# Swapping residues in an antibody Fv against an archaeal ArsR regulator

The target is an ArsR family transcriptional regulator from Archaea.

Target sequence: MSRCSKENLEKIKANILRIIYDESPKAISALEIANIEVRDKEFVLKLLREMEMSNLVKNVTNKFSRKSYWAMTDQTYNKYKELL

Starting Fv, numbered sequentially along each chain: VH: EVQLQQSGPELVQPGASVKISCKTSGYSFTWYQMHWVKQSHGKSLEWIGGIQPLLGLTSYKQSFKDKATLTVDKSSSTAYMELNSLTSEDSAVYYCATTPIPYWGQGTLVTVSA VL: DILLTQSPAILSVSPGERVSFSCRASQSVSNYLHWFQQRINGSPRLLIEYASNRKSGIPSRFSGSGSGTDFTLTINSVESEDIADYYCQQKDFDTITFGSGTKLEIK

Backbone model:
């Protein structure tokens, strides 16, 4: 992978993380994040799953919802806030 | 290409401490969680804990909370695990590994002499 | 705490046979169940993620199935290079659990 591609992905992840932080304590859908970032929803969902596995965000989707919803835990929110 | 290079084998006395390093390259260190895993000879894998380098968040298996301490140095892209108060039960190979893409270190053998 | 129970502890088969590895979770983990291979003296290697998604570079003879509490890893036709220990793994948000492992031997 090129250096520019790697740096672009990190910037996109940072933006997604900030969007989720700004929405806290309300969860935000992957579709809404994709609209804000002007990106394909499936691409955003892939990044969200990677970020979930990296302990940065959590899937909090209600089992009856057609949309996936994403949030921070309280612990993650407080740590992110400290870094701002 | 991704590399997770762990520090070399340790032969230590009971009651001592040891600090194992996991130096990384070839991926975004701060965006991947780092985990540590114990494997005693001939036994299964046992998760010790993990650290998220971007946020500094740690989590530990309950049985390791008083045994292991996880830290990172972001500037050198290096993760550390310190094991304290060593006993013969701590003799094992210890691995570092990432998520979501699971790259694994080569393992560090710790031998606690009787 | 989630417990992952793998059975049997040892599978002994002839080359070319189909084998299945079982992993049972003490509570539902949806599809957050992953399979690893560890050859003798090697580090673990991810085979299957999210119950059924084979990783790039993993031979097509490996497949995974299941959801909830019951999961299966299958090797369609065992080859000698498949001699290894096989582990299931569950990852929650901030924690990981490994199964007890199943050793695959070739007769």

All structures here are computed, as is every judgment of whether a swap strengthens, weakens or preserves binding; nothing was measured.

## 1. VL N53T/F93I

VL N53T/F93I leaves the predicted hold on the target about as it is in the parent, the best design so far. VL position 53 makes no stable contact as either Asn or Thr. VL Phe93, in CDR-L3, lies against the target's Asn55, Val57, Lys58 and Thr73, whereas the smaller Ile meets only Glu52 and Asn55. The full spread of the ring therefore seems dispensable here. The starting design remains the parent.

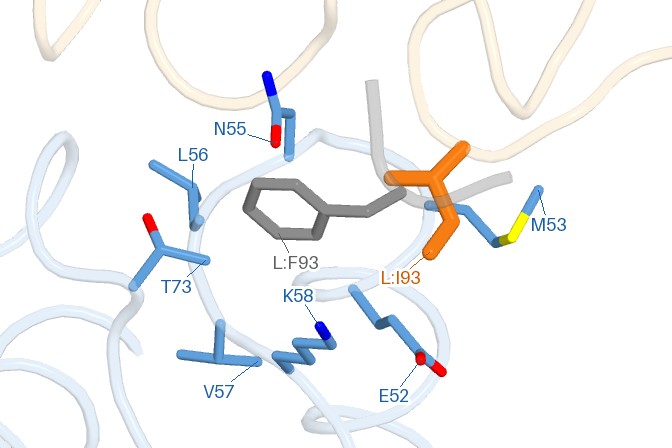
VL F93I near target Glu52, Asn55, Val57, Lys58 and Thr73, with the old side chain in gray, the new one in orange and target residues in blue. Throughout, dashed lines are the polar contacts of just the one model drawn; the discussion ignores those that don't recur across predictions.

## 2. VH Q52E with VL F93T

Predicted affinity declines from the parent with VH Q52E and VL F93T. VH Gln52 hydrogen-bonds to the backbone of target Ser54 and rests against Asn55 and Leu56. Glu, which lacks the amide's hydrogen donor, keeps only the Leu56 contact. VL Thr93 just grazes the target's Glu52, Met53 and Asn55.

A new hydrogen bond from VH Tyr32 to target Glu50 evidently does not compensate. Either swap could be responsible, and neither is kept.

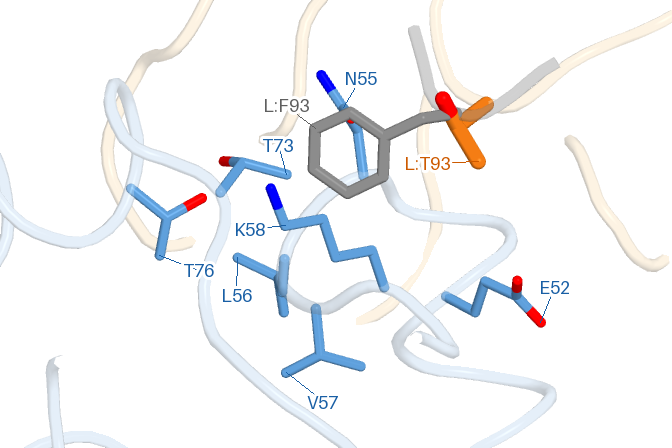
VL F93T beside target Glu52, Asn55, Val57, Lys58 and Thr73.

## 3. VH Y32R

Upon VH Y32R, the complex is predicted to form less readily. VH Tyr32 only brushes the target's Lys13 and Ser54, and Arg brushes Ser54 alone. The clearer losses are in CDR-H2, where VH Gln52 gives up its bond to the target's Ser54 backbone and its contact with Asn55, and VH Leu55 leaves target Thr76. A positive charge near target Lys13 may unsettle the fit. Tyr stays.

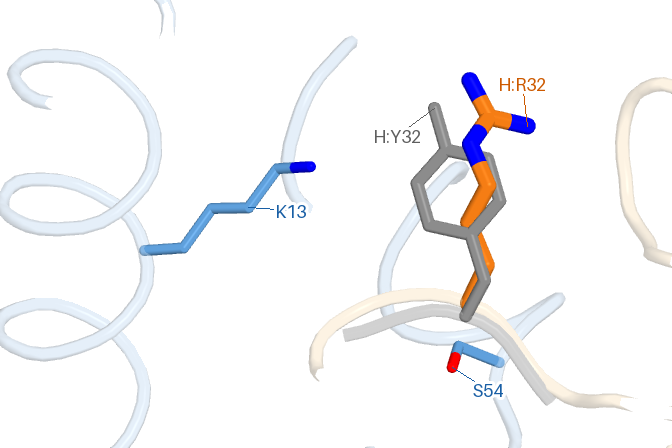
VH Y32R with target Lys13 and Ser54.

## 4. VH L55K

With VH L55K, the binder appears in the prediction to bind far less tightly. VH Leu55 nestles among the target's Leu56, Thr76 and Tyr80, a largely nonpolar patch. The mutant cannot be placed reliably on the target, so its contacts are unknown. A likely explanation is that Lys would have to bury a charge there, close to the target's own Lys79. The parent keeps Leu.

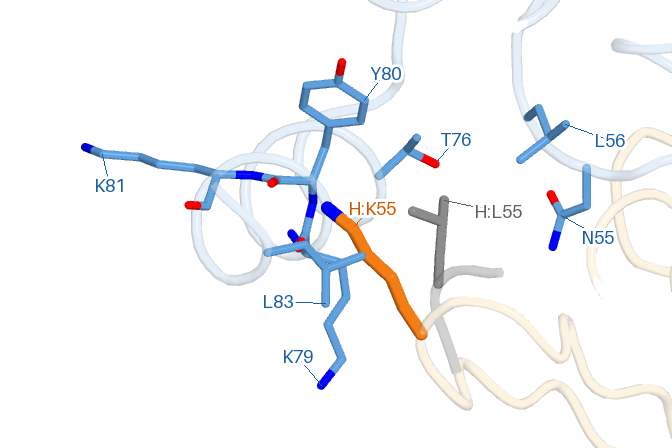
VH L55K, with the mutant laid onto the parent's pose, near target Leu56, Thr76, Lys79 and Tyr80.

## 5. VH Q33M

If VH Q33M is introduced, the computed verdict for binding is improvement. Met lies against the target's Ser54 and Asn55, just as Gln does in this CDR-H1 position. It is similarly long and flexible, but has no amide to strip of water, which may make it easier to bury.

The surroundings adjust too. VH Thr99 gains contact with target Met53 and a backbone hydrogen bond to Ser54, while VL Tyr32 bonds to target Glu52. In exchange, VH Gln52 loses touch with target Asn55, and VL Lys91 loses its bond to the target's Met53 backbone. This mutant becomes the parent.

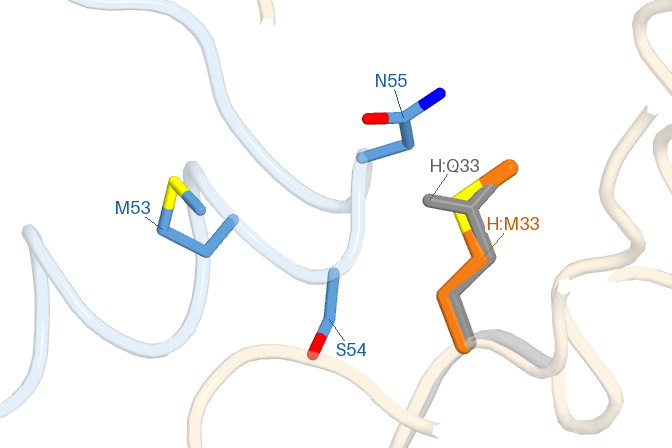
VH Q33M next to target Met53, Ser54 and Asn55.

## 6. VH T99V with VL F93I

In silico, the affinity of the VH T99V and VL F93I mutant falls below the parent's. Val resembles Thr in shape and retains both the contact with target Met53 and the backbone bond to Ser54. Without a hydroxyl, however, it cannot hydrogen-bond to the target's Met53 backbone. VL Phe93 only skims target Lys58 in this parent, and Ile93 makes a backbone bond to Asn55.

Other contacts appear, including a bond from VH Tyr32 to target Lys13, without rescuing the mutant. Since F93I was tolerated in mutant 1, the missing hydroxyl is the likelier cause, though the parent differs and T99V is not tested alone. Both swaps are dropped.

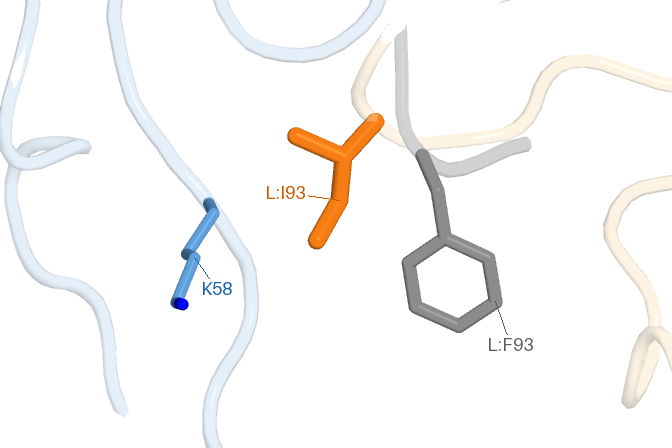
VL F93I with target Lys58.

## 7. VH G26S

VH G26S leaves the modelled grip on the target essentially unchanged. VH Gly26 has only a glancing contact with target Lys6, and Ser has no lasting one. Nearby, VH Ser28 stops resting against target Glu10 at no evident cost, suggesting some slack at this edge of the interface. The parent is retained.

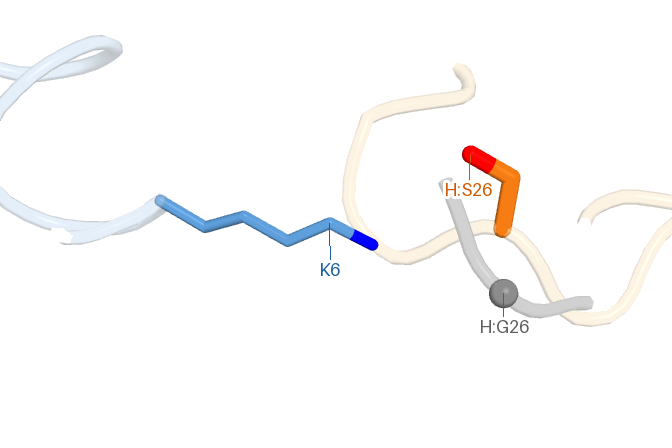
VH G26S near target Lys6.

## 8. VH M33H with VL Y32H

Computed affinity drops steeply with VH M33H and VL Y32H. VH His33 keeps Met's contact with target Ser54 but loses Asn55. VL Tyr32 both touches and hydrogen-bonds to target Glu52, while the shorter His makes no stable contact.

VH Thr99 also loses its bond and contact with target Met53, and VH Leu55 leaves target Tyr80, although a few contacts form elsewhere. A rigid, polar ring may fit poorly where flexible Met sits, but the blame cannot be divided between the swaps. Neither is carried forward.

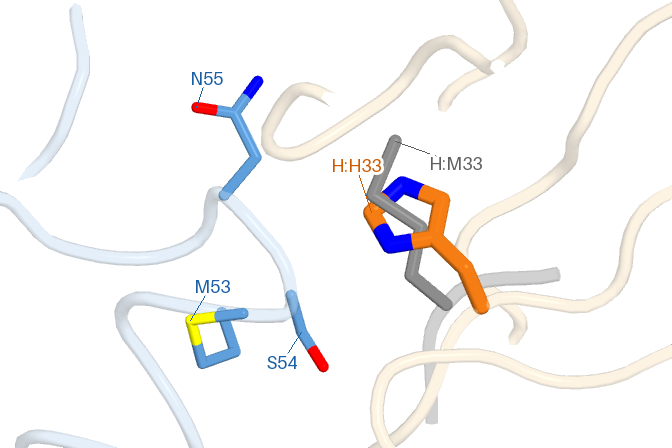
VH M33H beside target Met53, Ser54 and Asn55.

## 9. VL H34V

Upon VL H34V, the complex is expected to form about as readily as before. VL His34 makes only marginal contact with target Met53, and Val makes none that persists. VL Tyr32 trades its bond to target Glu52 for contact with Met53. VH Thr99 loses its backbone bond to target Ser54, and VH Leu55 its contact with target Lys79. None of these individual contacts seems indispensable. The parent stays the same.

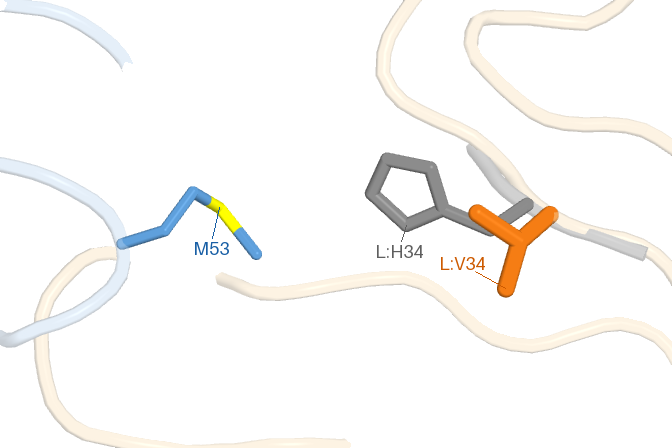
VL H34V with target Met53.

## 10. VH G56L with VL N31D

With VH G56L and VL N31D, the binder is predicted to bind more tightly. VL Asn31, in CDR-L1, has no stable partner, but Asp adds a negative charge at almost the same size and forms a salt bridge with target Arg49. VL Tyr50 now also lies against that arginine, and VL Tyr32 bonds to target Asn59. VH Ser28 loses some contact with target Glu10.

VH position 56 stays clear of the target as either Gly or Leu. The salt bridge is the most visible explanation, but an effect of Leu on the shape of CDR-H2 cannot be excluded. Both swaps join Q33M in the new parent.

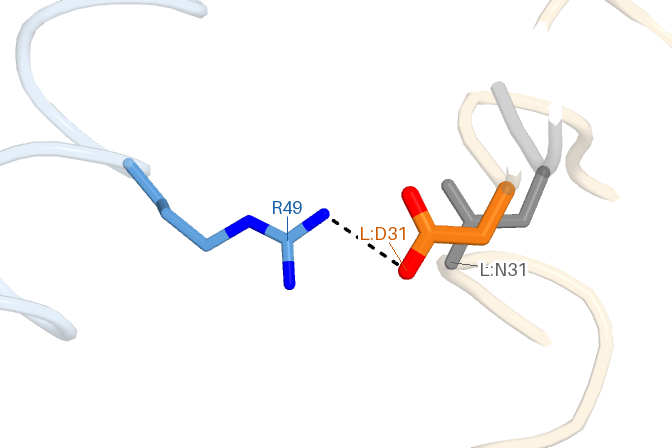
VL N31D with target Arg49.

## 11. VL R54L

If VL R54L is introduced, the predicted verdict is no real change. Neither Arg nor Leu engages the target from this CDR-L2 position, so removing the charge probably matters little. VL Tyr50 gains a hydrogen bond to the backbone of target Arg49, with no clear benefit. The swap is not adopted.

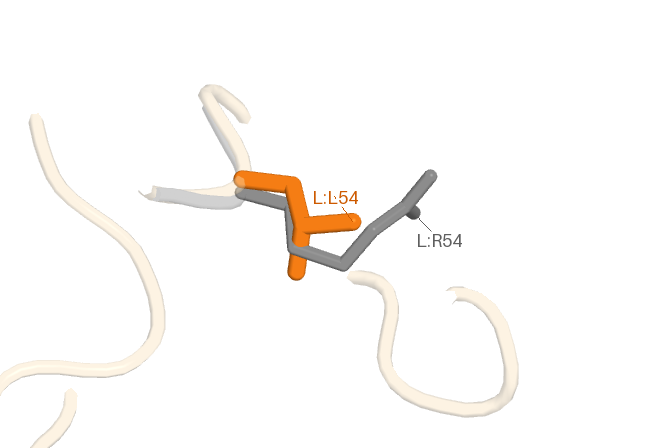
VL R54L, with no target residue close enough to be drawn.

## 12. VH G26F

In silico, the VH G26F mutant's affinity is on par with the parent's. VH Gly26 makes a backbone hydrogen bond to target Lys6 in this parent, whereas Phe finds no stable partner. VH Tyr27 picks up target Arg3, and VL Tyr50 bonds to the target's Arg49 backbone. With both Ser and Phe tolerated, position 26 looks peripheral. Gly remains.

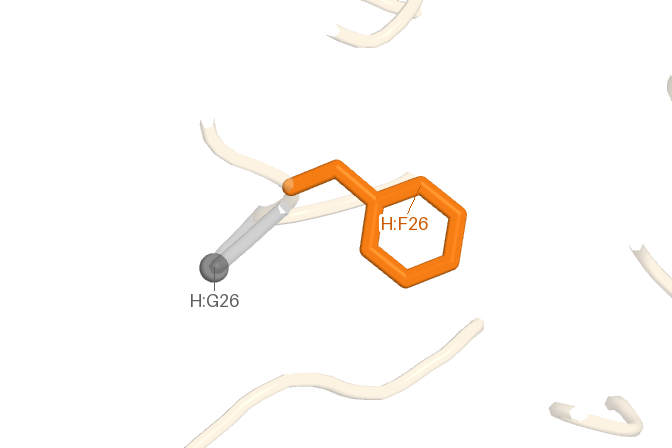
VH G26F, with no target residue near enough to show.

## 13. VL K91H/D94E

VL K91H/D94E loosens the predicted hold on the target. In the parent, VL Lys91 lies along target Met53 and hydrogen-bonds to Asn55. His preserves the first contact but not the bond, plausibly because it lacks Lys's reach. VL Asp94 has no stable contact, and Glu merely brushes target Asn55. The lost bond is a reasonable suspect, although the swaps are not separated. Both are set aside.

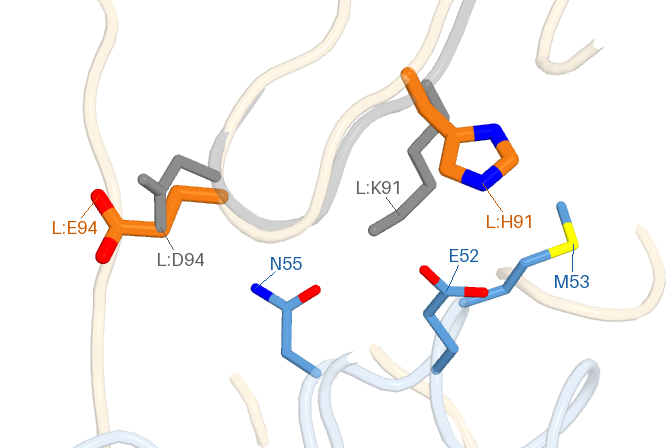
VL K91H/D94E near target Glu52, Met53 and Asn55.

## 14. VH Q52L

Modelled affinity shows no clear departure from the parent with VH Q52L. Leu gives up Gln's bond to the target's Ser54 backbone but rests against both Ser54 and Leu56. Contacts shift around it: VH Leu54 moves from target Leu83 to Leu56, VH Leu57 gains target Asn55, and VL Lys91 bonds to the target's Glu52 backbone. VH Trp31 and VH Leu55 lose the target's Leu17 and Thr76, respectively.

The Gln bond thus seems replaceable. If Glu contributed to the decline in mutant 2, its charge may have mattered more than the lost bond. The parent keeps Gln.

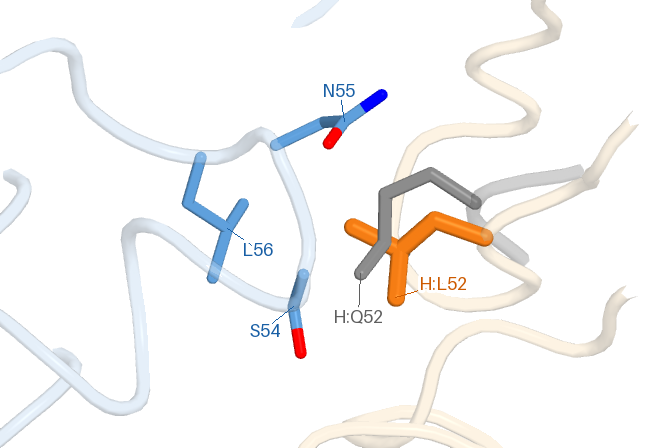
VH Q52L with target Ser54, Asn55 and Leu56.

## 15. VL Y50L/D94L

Upon VL Y50L/D94L, the complex is predicted to form far less readily. VL Tyr50 lies against target Arg49, and an aromatic face suits arginine's flat, charged end. Leu hardly reaches it, and VL Tyr32 also loses its bond to target Asn59.

VL position 94 has no stable contact as Asp or Leu. Still, both mutants that replace Asp94 fare worse, so an indirect role for it remains possible. Neither swap is kept.

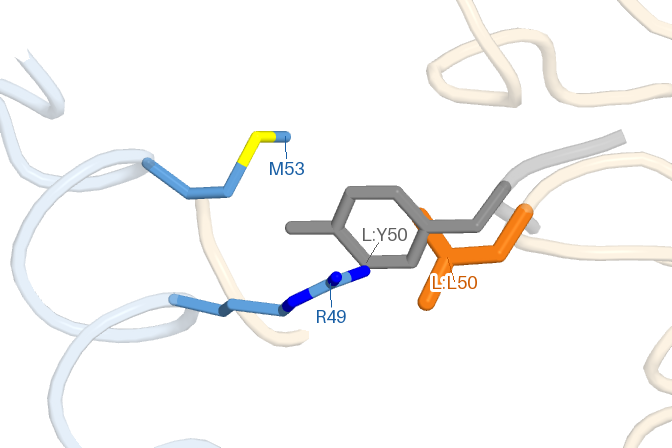
VL Y50L beside target Arg49 and Met53.

## 16. VH L54I/P100E

With VH L54I/P100E, the binder appears in the model to bind much less tightly. VH Ile54 only grazes target Leu83, which Leu contacts well. VH Pro100, in CDR-H3, sits against the target's Glu50 and Met53. Glu keeps Met53, loses Glu50 and hydrogen-bonds to both the side chain and backbone of Ser54.

Despite these and other new bonds, VH Thr99 loses its hold on target Met53, and VH Gln52 its bond to the target's Ser54 backbone. Replacing rigid Pro with an acid near target Glu50 could distort the loop and add repulsion, though L54I may contribute. The parent is unchanged.

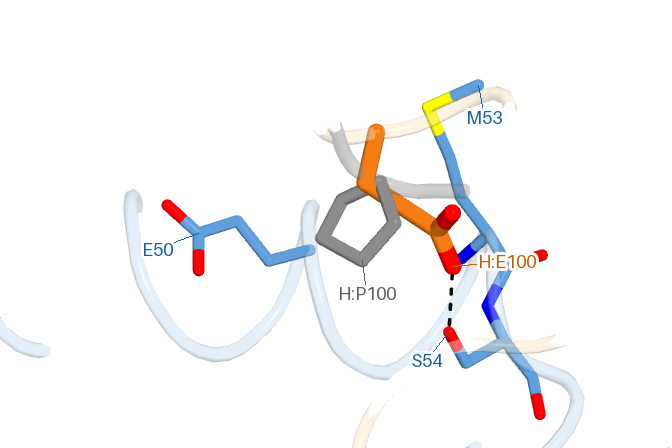
VH P100E with target Glu50, Met53 and Ser54.

## 17. VH Y27F/L57F

If VH Y27F/L57F is introduced, the computed verdict is weaker binding. VH position 27 just skims target Lys6 as either Tyr or Phe. VH Leu57 lies against Gln75, Thr76 and Lys79 on a target helix, but Phe retains only Gln75. The broad ring probably fits that surface less well, although Y27F is not ruled out. Both swaps are dropped.

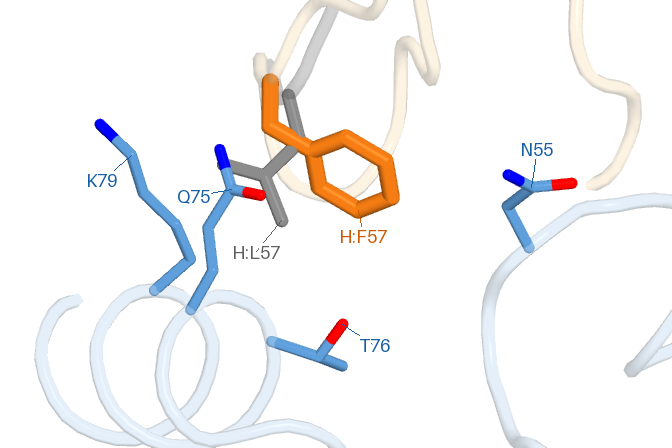
VH L57F near target Asn55, Gln75, Thr76 and Lys79.

## The resulting design

The best design is mutant 10, carrying VH Q33M/G56L and VL N31D. It is predicted to bind far better than the starting Fv, and its interface is modelled with confidence.

Final sequence: VH: EVQLQQSGPELVQPGASVKISCKTSGYSFTWYMMHWVKQSHGKSLEWIGGIQPLLLLTSYKQSFKDKATLTVDKSSSTAYMELNSLTSEDSAVYYCATTPIPYWGQGTLVTVSA VL: DILLTQSPAILSVSPGERVSFSCRASQSVSDYLHWFQQRINGSPRLLIEYASNRKSGIPSRFSGSGSGTDFTLTINSVESEDIADYYCQQKDFDTITFGSGTKLEIK

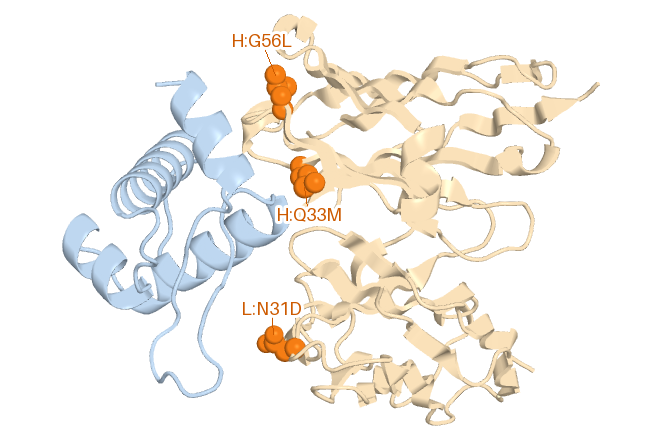
The final complex, with the target in pale blue, the binder in pale orange and the side chains that differ from the start as orange spheres.

## What this target wants from a binder

The predictions favor a close, largely nonpolar fit around the target's Met53 to Leu56, supported by a few hydrogen bonds. Met is preferred to Gln at VH 33. VH Thr99, VH Pro100 and VL Lys91 surround target Met53, and mutants replacing them fare worse, though always alongside a second swap. VH 52 accepts Gln or Leu. VH Trp31 spans the target's Glu10, Lys13, Ala14, Leu17 and Leu56, but its importance is untested.

Along the target helix from Gln75 to Leu83, the models favor keeping the leucines at VH 54, 55 and 57, with the firmest evidence at 55. Around target Arg49, they favor an acid at VL 31 and an aromatic ring at VL 50, with VL Tyr32 reaching the target's Glu52 and Asn59.

The clearest things to avoid are Lys at VH 55 and Arg at VH 32. Paired swaps also argue against acids at VH 52 and 100, His at VH 33 or VL 32, and Phe at VH 57. The swaps tried at VH 26, VL 34 and VL 54 change little, and extra hydrogen bonds are not predicted to help when they come at the expense of the central fit.